Target, the RNA polymerase sigma-70 region 2 domain-containing protein from a Bacteroidota bacterium: MMNQYNDWTDDDTRWVKRELAKRKRLVDELRSFGVDLEDIVQEVSIRVWRGLCRYDPTKASRETWMTRQLEFALRDIRRKIDRGKF

Starting binder, a nanobody, numbered straight along the chain: QVQLQESGGGLVQPGGSLRLSCAASGSDFSNNDTGWYRQAPGKQREPVAISLDESYTAYAEPVKGRFTISRDNAQNKVYLQMNSLKPEDTAVYYCWLNEGSKFRTSWGQGTQVTVSS

The predicted pose of the binder on its target:
Amino acid sequence: MMNQYNDWTDDDTRWVKRELAKRKRLVDELRSFGVDLEDIVQEVSIRVWRGLCRYDPTKASRETWMTRQLEFALRDIRRKIDRGKF
Amino acid sequence: QVQLQESGGGLVQPGGSLRLSCAASGSDFSNNDTGWYRQAPGKQREPVAISLDESYTAYAEPVKGRFTISRDNAQNKVYLQMNSLKPEDTAVYYCWLNEGSKFRTSWGQGTQVTVSS
């Protein structure tokens, strides 16, 4: 069955930006290593979108699922910076 | 080192069509995720289309029904077929490739699409 929750909307982009704004301290830390904010938004958005393509609404709300993907993406960006790969 | 090269951009009238291509070296589209982003003048980059593991596609709402992403794994290319083009589609289009096991996204340099009378 087609997953109707996977199309990306302008609301999803705004959601990503709002969630990053809530995590300003972490985002500022990533930026202090030279990571551009637009790159953070893009990487997070790709991760969240990939997650939505596998989203199961019987297990979590769409927003809960997106939040987990966003948090994983930020952790992964930091790990790449620590390894000198971002 | 992964390298991506877009091609197929150009000037087209509203209602027209273009097919963008993205060729990869240093990695394969097979078994990896890929997609397209675009950046219009004065705007931030925005998502356009995604293709996962060769089996699943999704689109940003403004292009759904008009754009189609596809792969040619034998030639190691991905395409974006753009139909019913509108002036709002004017942007630089970037392909990307994500090697899921490495959590790394590689980007092309972009190809300009201009939709204008």
């Amino acid at each position: 069955m087609m997953n109707q929750y996977n199309d990306w909307t302008d609301d999803d982009t705004r959601w990503v930006k709002r969630e990053l704004a809530k995590r300003k301290r972490l985002v500022d830390e990533l930026r202090s290593f030279g990571v551009d904010l637009e790159d953070i938004v893009q990487e997070v958005s790709i991760r969240v979108w990939r997650g939505l393509c596998r989203y199961d609404p019987t297990k979590a709300s769409r927003e809960t699922w997106m939040t987990r993907q966003l948090e994983f993406a930020l952790r992964d960006i930091r790990r790449k910076i620590d390894r000198g790969k971002f | 080192q992964v390298q991506l090269q877009e091609s197929g951009g150009g000037l087209v009238q509203p209602g027209g069509s273009l097919r963008l291509s993205c060729a990869a070296s240093g990695s394969d589209f097979s078994n990896n995720d890929t997609g397209w982003y675009r950046q219009a003048p004065g705007k931030q980059r925005e998502p356009v289309a995604i293709s996962l593991d060769e089996s699943y596609t999704a689109y940003a709402e403004p292009v759904k029904g008009r754009f189609t992403i596809s792969r040619d794994n034998a030639q190691n290319k991905v395409y974006l077929q753009m139909n019913s083009l509108k002036p709002e589609d004017t942007a630089v289009y970037y392909c990307w490739l994500n090697e899921g096991s490495k959590f790394r996204t590689s980007w092309g340099q972009g190809t300009q699409v201009t939709v204008s009378s």

Everything below, structures and effects alike, was computed with a structural model rather than measured; the effects are likely, but nobody has verified them.

**Round 1: Y59I**

Y59 sits in CDR2 of the nanobody. In the starting template its backbone hydrogen-bonded to the backbone of the target's W8. The replacement put a branched aliphatic side chain where the tyrosine ring had been.

This was a predicted loss, so the template stayed as it was. The model could not place the variant reliably, which leaves no new contacts to read. Isoleucine still has a backbone that could make the same bond, so the listed contact doesn't explain the result.

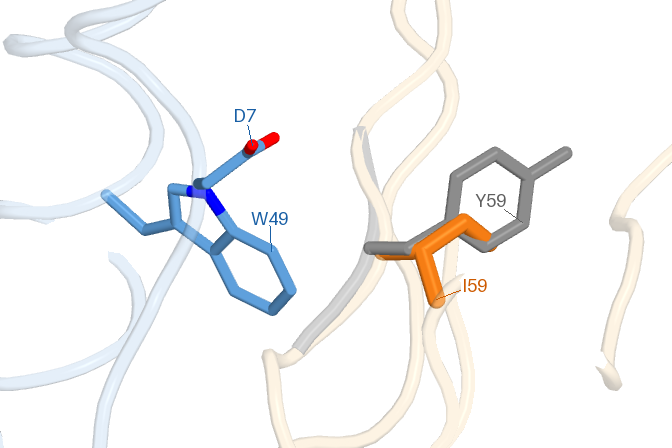
Close-up of Y59I, with the old side chain in gray, the new one in orange and the target's D7 and W49 in blue. These views use one predicted model apiece and draw its polar contacts as dashes; the text goes by what most predictions agree on, which may be fewer bonds.

**Round 2: I50R/L52G**

Both residues are in CDR2. I50 lay against the target's W49 and R50, while L52 covered R50 and C53. The replacements brought in a positive charge at 50 and removed the side chain at 52.

The pair was expected to hurt badly, and the template was kept. No dependable arrangement of the variant came out of the model. A likely reason is that greasy packing was lost at both positions while an arginine was brought towards the target's own R50, but the two changes were never separated, so neither can be blamed alone.

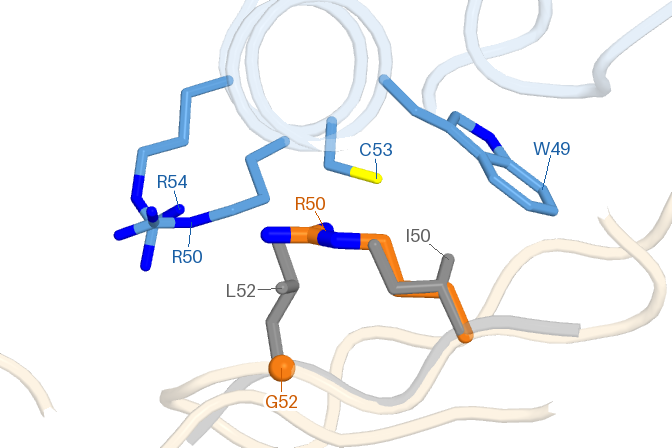
Close-up of I50R/L52G, with the variant laid onto the earlier design's pose and the target's W49, R50, C53 and R54 drawn.

**Round 3: T57I/F103V**

T57, in CDR2, only grazed the target's N6. F103, in CDR3, did more: its ring rested on K80, and its backbone hydrogen-bonded to the same lysine. Isoleucine and valine took their places.

No clear change was predicted, so the template carried on unaltered. I57 still only brushed N6, and V103 kept just a loose contact with K80. Elsewhere, the binder's R45 lost its backbone hydrogen bond to E38, I50 its packing on R50, and N98 its hydrogen bond to R50. Those losses would suggest a weaker design, and the contacts don't show what offset them.

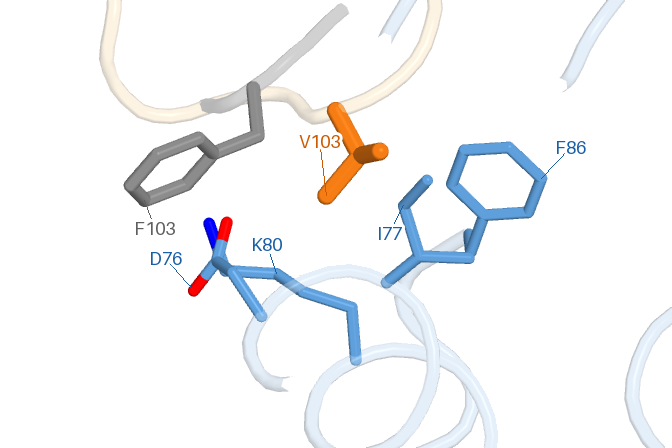
Close-up of F103V from the T57I/F103V pair, with the old binder laid onto the new pose and the target's D76, I77, K80 and F86 drawn.

**Round 4: G100Y**

G100 is a CDR3 glycine that came only marginally close to the target's R50. The replacement swapped the smallest residue for a large aromatic one.

It was expected to hurt, and the template did not move. The modelled complex was too uncertain for any contact of Y100 to be trusted. The likely reason is size: a bulky ring may not fit where the loop had only a glycine.

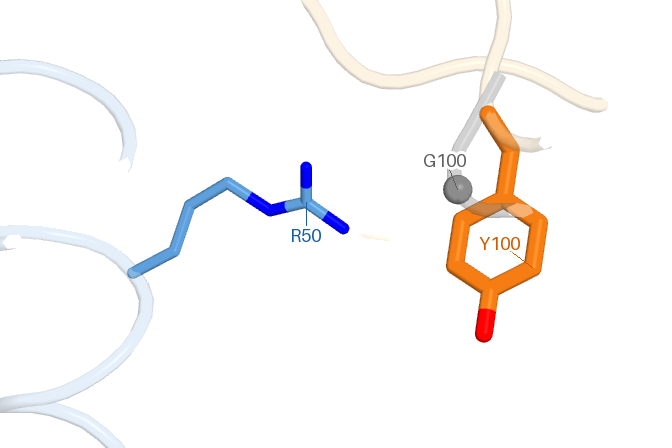
Close-up of G100Y beside the target's R50.

**Round 5: W96R**

W96, also in CDR3, laid its broad aromatic side chain on the target's I46. Arginine is long too, but it carries a positive charge.

A large predicted loss followed, and W96 stayed in the template. The variant had no trustworthy placement against the target. Chemistry offers a plausible reason: a charged group is a poor substitute for an aromatic surface against a greasy isoleucine.

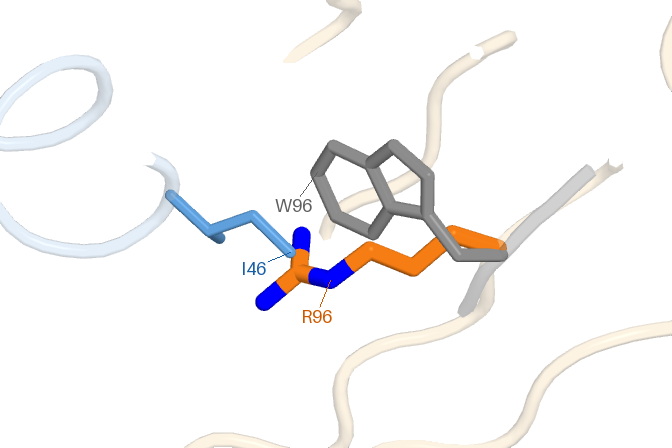
Close-up of W96R, with the variant laid onto the earlier design's pose and the target's I46 drawn.

**Round 6: F103V**

Here the CDR3 change from round 3 was made by itself. As before, F103 of the template packed on K80 and hydrogen-bonded to it through its backbone.

On its own, the replacement was predicted to make little difference, and the template was retained. V103 now packed on the target's I77, K80 and F86. The smaller side chain probably kept enough greasy contact to make up for the lost ring.

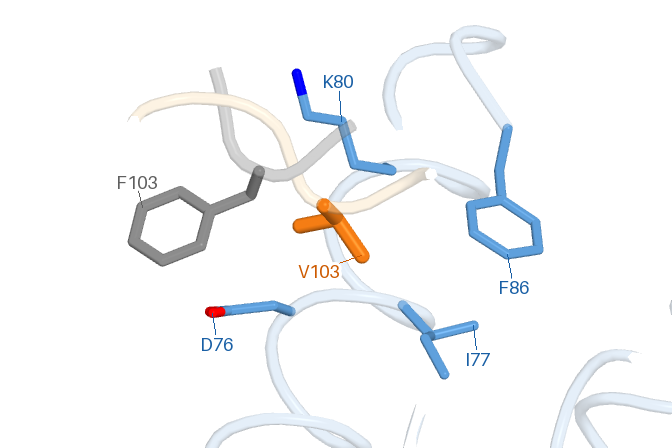
Close-up of F103V as a single change, with the target's D76, I77, K80 and F86 drawn.

**Round 7: D33G**

D33 is in CDR1, where its negative charge formed a salt bridge with the target's R50. Glycine has no side chain with which to form one.

The replacement was expected to hurt severely, so D33 remained. The model lost any clear view of how the variant would sit. Losing the only charge partner that R50 had in the template is the likely reason.

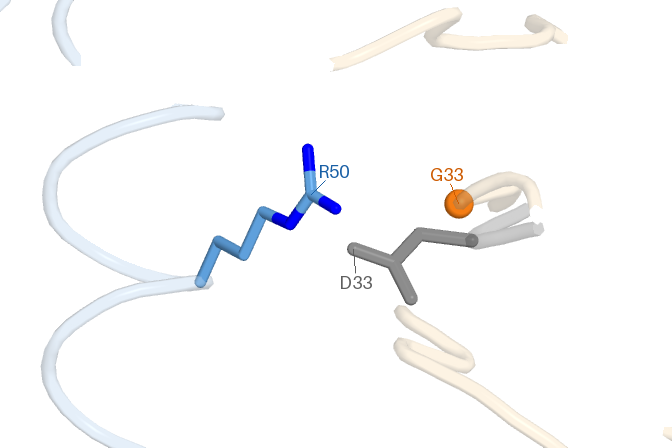
Close-up of D33G at the target's R50.

**Round 8: L52W/Y59I**

This round paired two CDR2 changes. L52 packed on the target's R50 and C53, and Y59 made its backbone-to-backbone bond with W8. Tryptophan went in at 52, and the isoleucine from round 1 returned at 59.

The pair brought a large predicted loss, and the template held. Again there was no reliable interface to inspect. Y59I had already looked harmful alone, so it may account for part of the damage; how much L52W added can't be told from this pair.

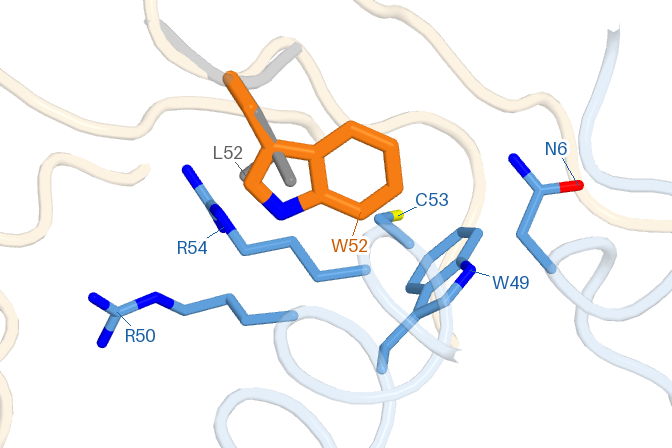
Close-up of L52W from the L52W/Y59I pair, with the variant laid onto the earlier design's pose and the target's N6, W49, R50, C53 and R54 drawn.

**Round 9: S101D/R104Y**

Both positions are in CDR3. S101 had no lasting contact with the target, and R104 came only loosely near K80. The replacements were an aspartate and a tyrosine.

Together they gave a predicted gain, and both were carried into the template. D101 still had no lasting contact, whereas Y104 now packed on K80. Replacing a positive charge beside a lysine with an aromatic ring plausibly helped, though S101D was not tested separately and its share is unknown.

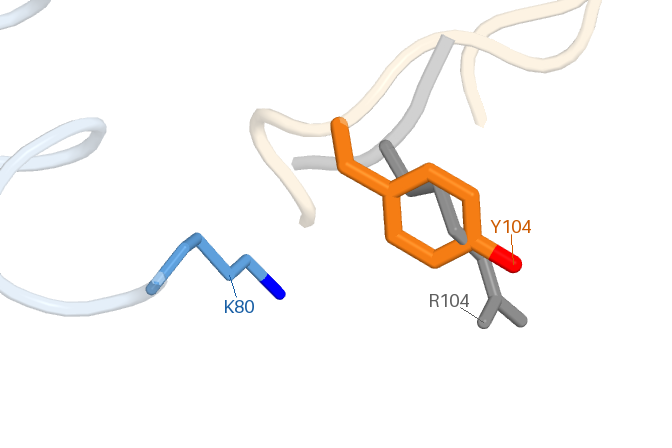
Close-up of R104Y from the S101D/R104Y pair, with the target's K80 drawn.

**Round 10: Y59W/F103N**

In the updated template, the backbone of Y59 bonded to D7 as well as to the backbone of W8, and F103 packed on the target's D76. Tryptophan replaced the first and asparagine the second.

The prediction was essentially level, and the template was left alone. W59 kept both backbone bonds. N103 traded packing for a hydrogen bond to D76, and its backbone bonded to K80; meanwhile the binder's Q44 no longer packed on E38. Polar contact at 103 may have stood in for the aromatic ring.

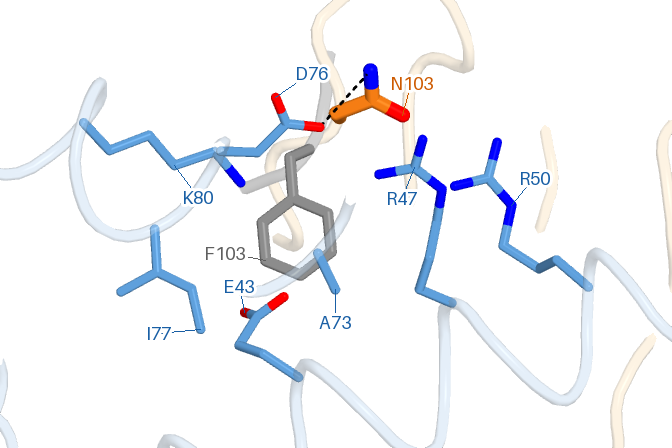
Close-up of F103N from the Y59W/F103N pair, with the target's E43, R47, R50, A73, D76, I77 and K80 drawn.

**Round 11: A58Y/F103N**

A58, a small CDR2 residue, packed on the target's N6 and W49, and F103 still lay on D76. This time the asparagine at 103 came with a tyrosine at 58.

The combination was expected to hurt a great deal, so neither change was kept. No firm placement was predicted for either new residue. F103N had been tolerated alongside Y59W, which points suspicion at the bulky Y58, without proving it.

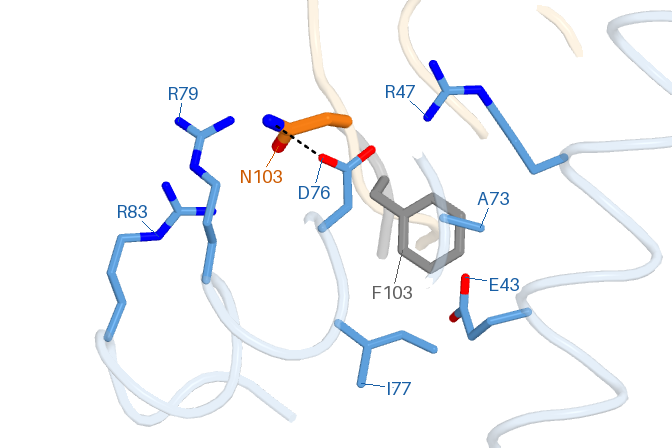
Close-up of F103N from the A58Y/F103N pair, with the target's E43, R47, A73, D76, I77, R79 and R83 drawn.

**Round 12: A58G**

The same alanine, packed on N6 and W49, was now trimmed to glycine, with nothing else altered.

That produced a predicted gain, and G58 joined the template. The glycine itself made only slight contact with N6, D7 and W49, but the backbone of its neighbour T57 gained a hydrogen bond to N6. Less bulk at 58 may have let the loop settle closer to the target there.

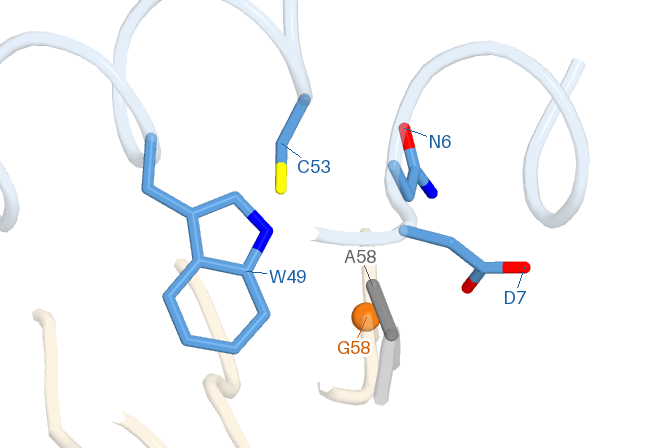
Close-up of A58G, with the target's N6, D7, W49 and C53 drawn.

**Round 13: F103W**

By this point, F103 in CDR3 packed on the target's D76, R79, K80 and R83. The replacement exchanged one aromatic side chain for a larger one.

Neither help nor harm was expected, and F103 stayed. W103 packed on the same four residues and added a backbone hydrogen bond to K80. Two aromatic side chains covering the same surface would reasonably score as near equals.

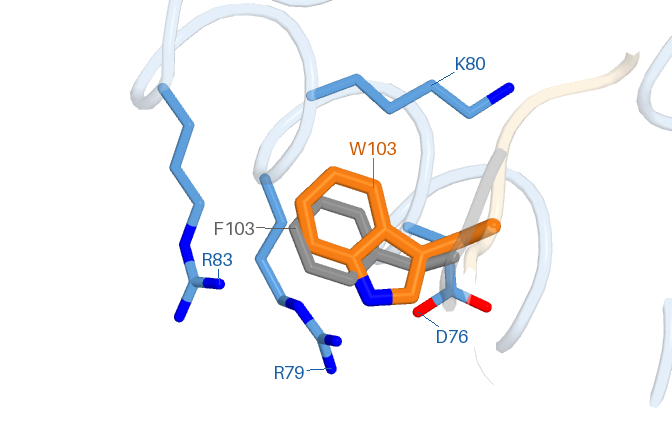
Close-up of F103W, with the target's D76, R79, K80 and R83 drawn.

**Round 14: Y56R**

Y56 sits in CDR2, where its ring packed on the target's M1. Arginine brought length and a positive charge.

This was a predicted gain, and R56 entered the template. The contacts don't explain why: R56 ended up near the target's R54, a like charge that would normally be unfavorable. Nearby, I50 gained packing on C53 while L52 lost its packing on R50.

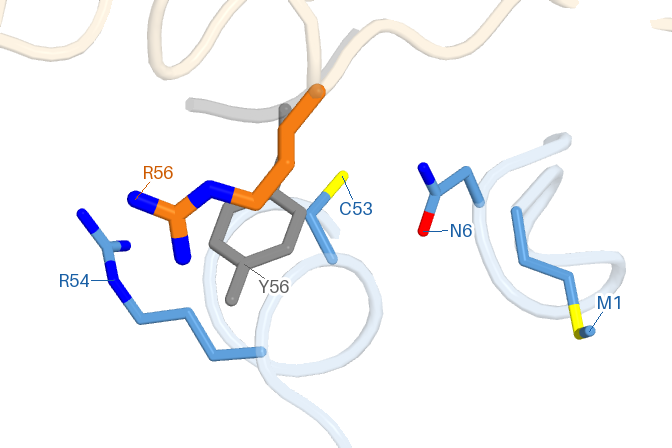
Close-up of Y56R, with the target's M1, N6, C53 and R54 drawn.

**Round 15: Y104F**

Y104, the CDR3 tyrosine introduced in round 9, packed on the target's K80 and K85. Phenylalanine keeps the ring and drops only the hydroxyl.

The model saw no real difference, so Y104 was kept. F104 sat more loosely against both lysines. The ring probably matters more here than the hydroxyl.

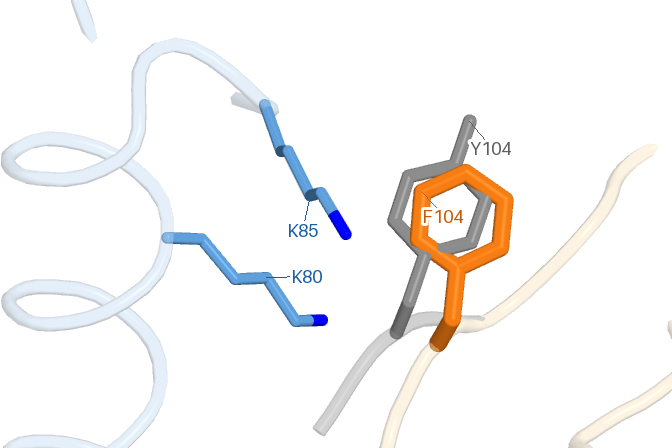
Close-up of Y104F, with the target's K80 and K85 drawn.

**Round 16: G58Y**

Position 58 in CDR2 was now the glycine from round 12, lightly touching N6, D7 and W49. The replacement placed a tyrosine there, with no partner change.

It was expected to hurt, and G58 stayed. Y58 actually packed on more of the target, namely N3, N6, W49 and C53, but T57 lost its backbone hydrogen bond to N6. The extra bulk probably disturbed the loop more than the added packing repaid.

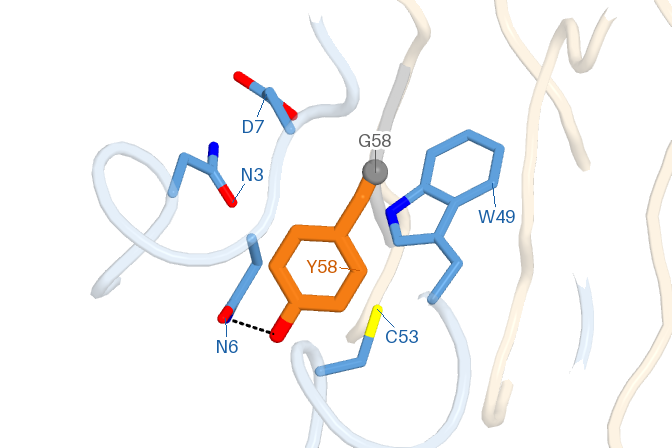
Close-up of G58Y, with the target's N3, N6, D7, W49 and C53 drawn.

**Round 17: N98L**

N98, in CDR3, both hydrogen-bonded to the target's R50 and packed on it. Leucine can pack but cannot form that bond.

The predicted effect was close to nil, leaving N98 in the template. L98 packed on R47 and R50, and the backbone of F103 picked up a hydrogen bond to R47, while W96 lost its packing on R50. New packing may have balanced the lost polar contact.

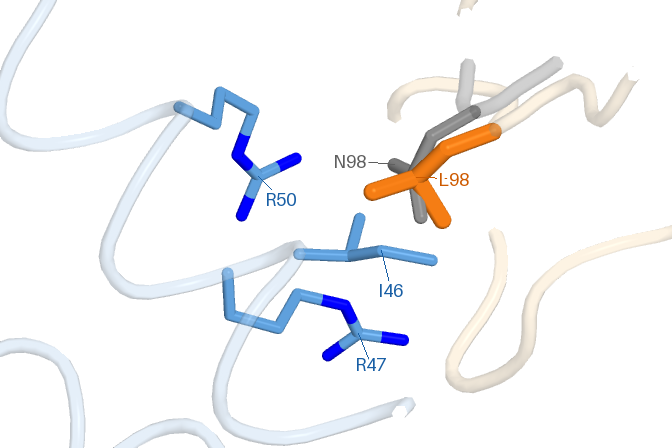
Close-up of N98L, with the target's I46, R47 and R50 drawn.

**Round 18: Y59Q**

The template's Y59 still used its backbone to bond to D7 and to the backbone of W8. Glutamine replaced the aromatic ring with a polar, flexible side chain.

Nothing much was expected to change, and the template kept Y59. Q59 retained both bonds, which fits contacts made by the backbone rather than the side chain.

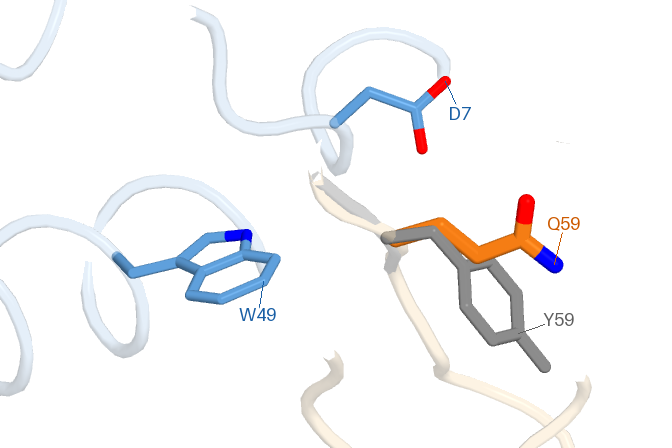
Close-up of Y59Q, with the target's D7 and W49 drawn.

The best design overall was therefore the start plus Y56R/A58G/S101D/R104Y, with a large predicted gain over the starting nanobody: QVQLQESGGGLVQPGGSLRLSCAASGSDFSNNDTGWYRQAPGKQREPVAISLDESRTGYAEPVKGRFTISRDNAQNKVYLQMNSLKPEDTAVYYCWLNEGDKFYTSWGQGTQVTVSS

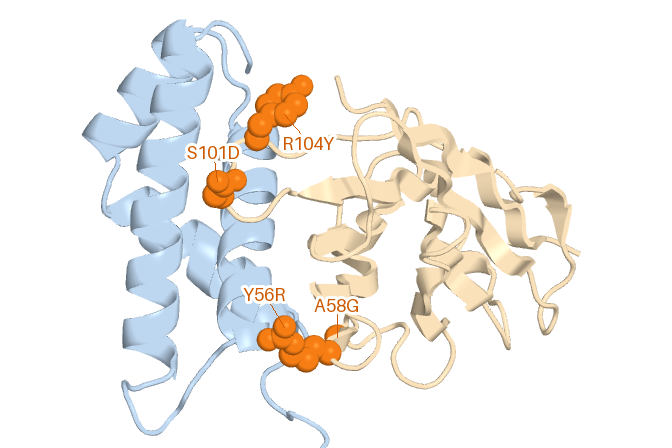
The whole final complex, with the target in pale blue, the binder in pale orange and the side chains that differ from the start as orange spheres.

**What this target wants from a binder**

The predictions favor a binder that matches a mixed surface. Around the target's R50 and R54, they favor a negative charge: D33 bridges both in the final model, and removing it was expected to be very costly. Beside that, I46 wants a broad aromatic residue such as W96, not a charged one. I50 and L52 supply greasy packing around W49 and C53, and the paired changes there advise caution, although they don't settle either position.

Keep position 58 small. Glycine was favored over alanine, and tyrosine looked harmful both alone and in a pair. Leave G100 small as well. At 59 the backbone makes the contacts, so glutamine was tolerated, as was tryptophan in a pair, but isoleucine was not.

Near K80 and K85, an aromatic residue at 104 is favored over arginine, with the caveat that S101D arrived at the same time. Position 103 is forgiving: phenylalanine, tryptophan and valine came out about level, and asparagine did too in one of its two pairs. Position 98 accepted either asparagine or leucine. R56 was favored despite sitting near R54, so treat it as an unexplained result, not a general rule for placing positive charge there.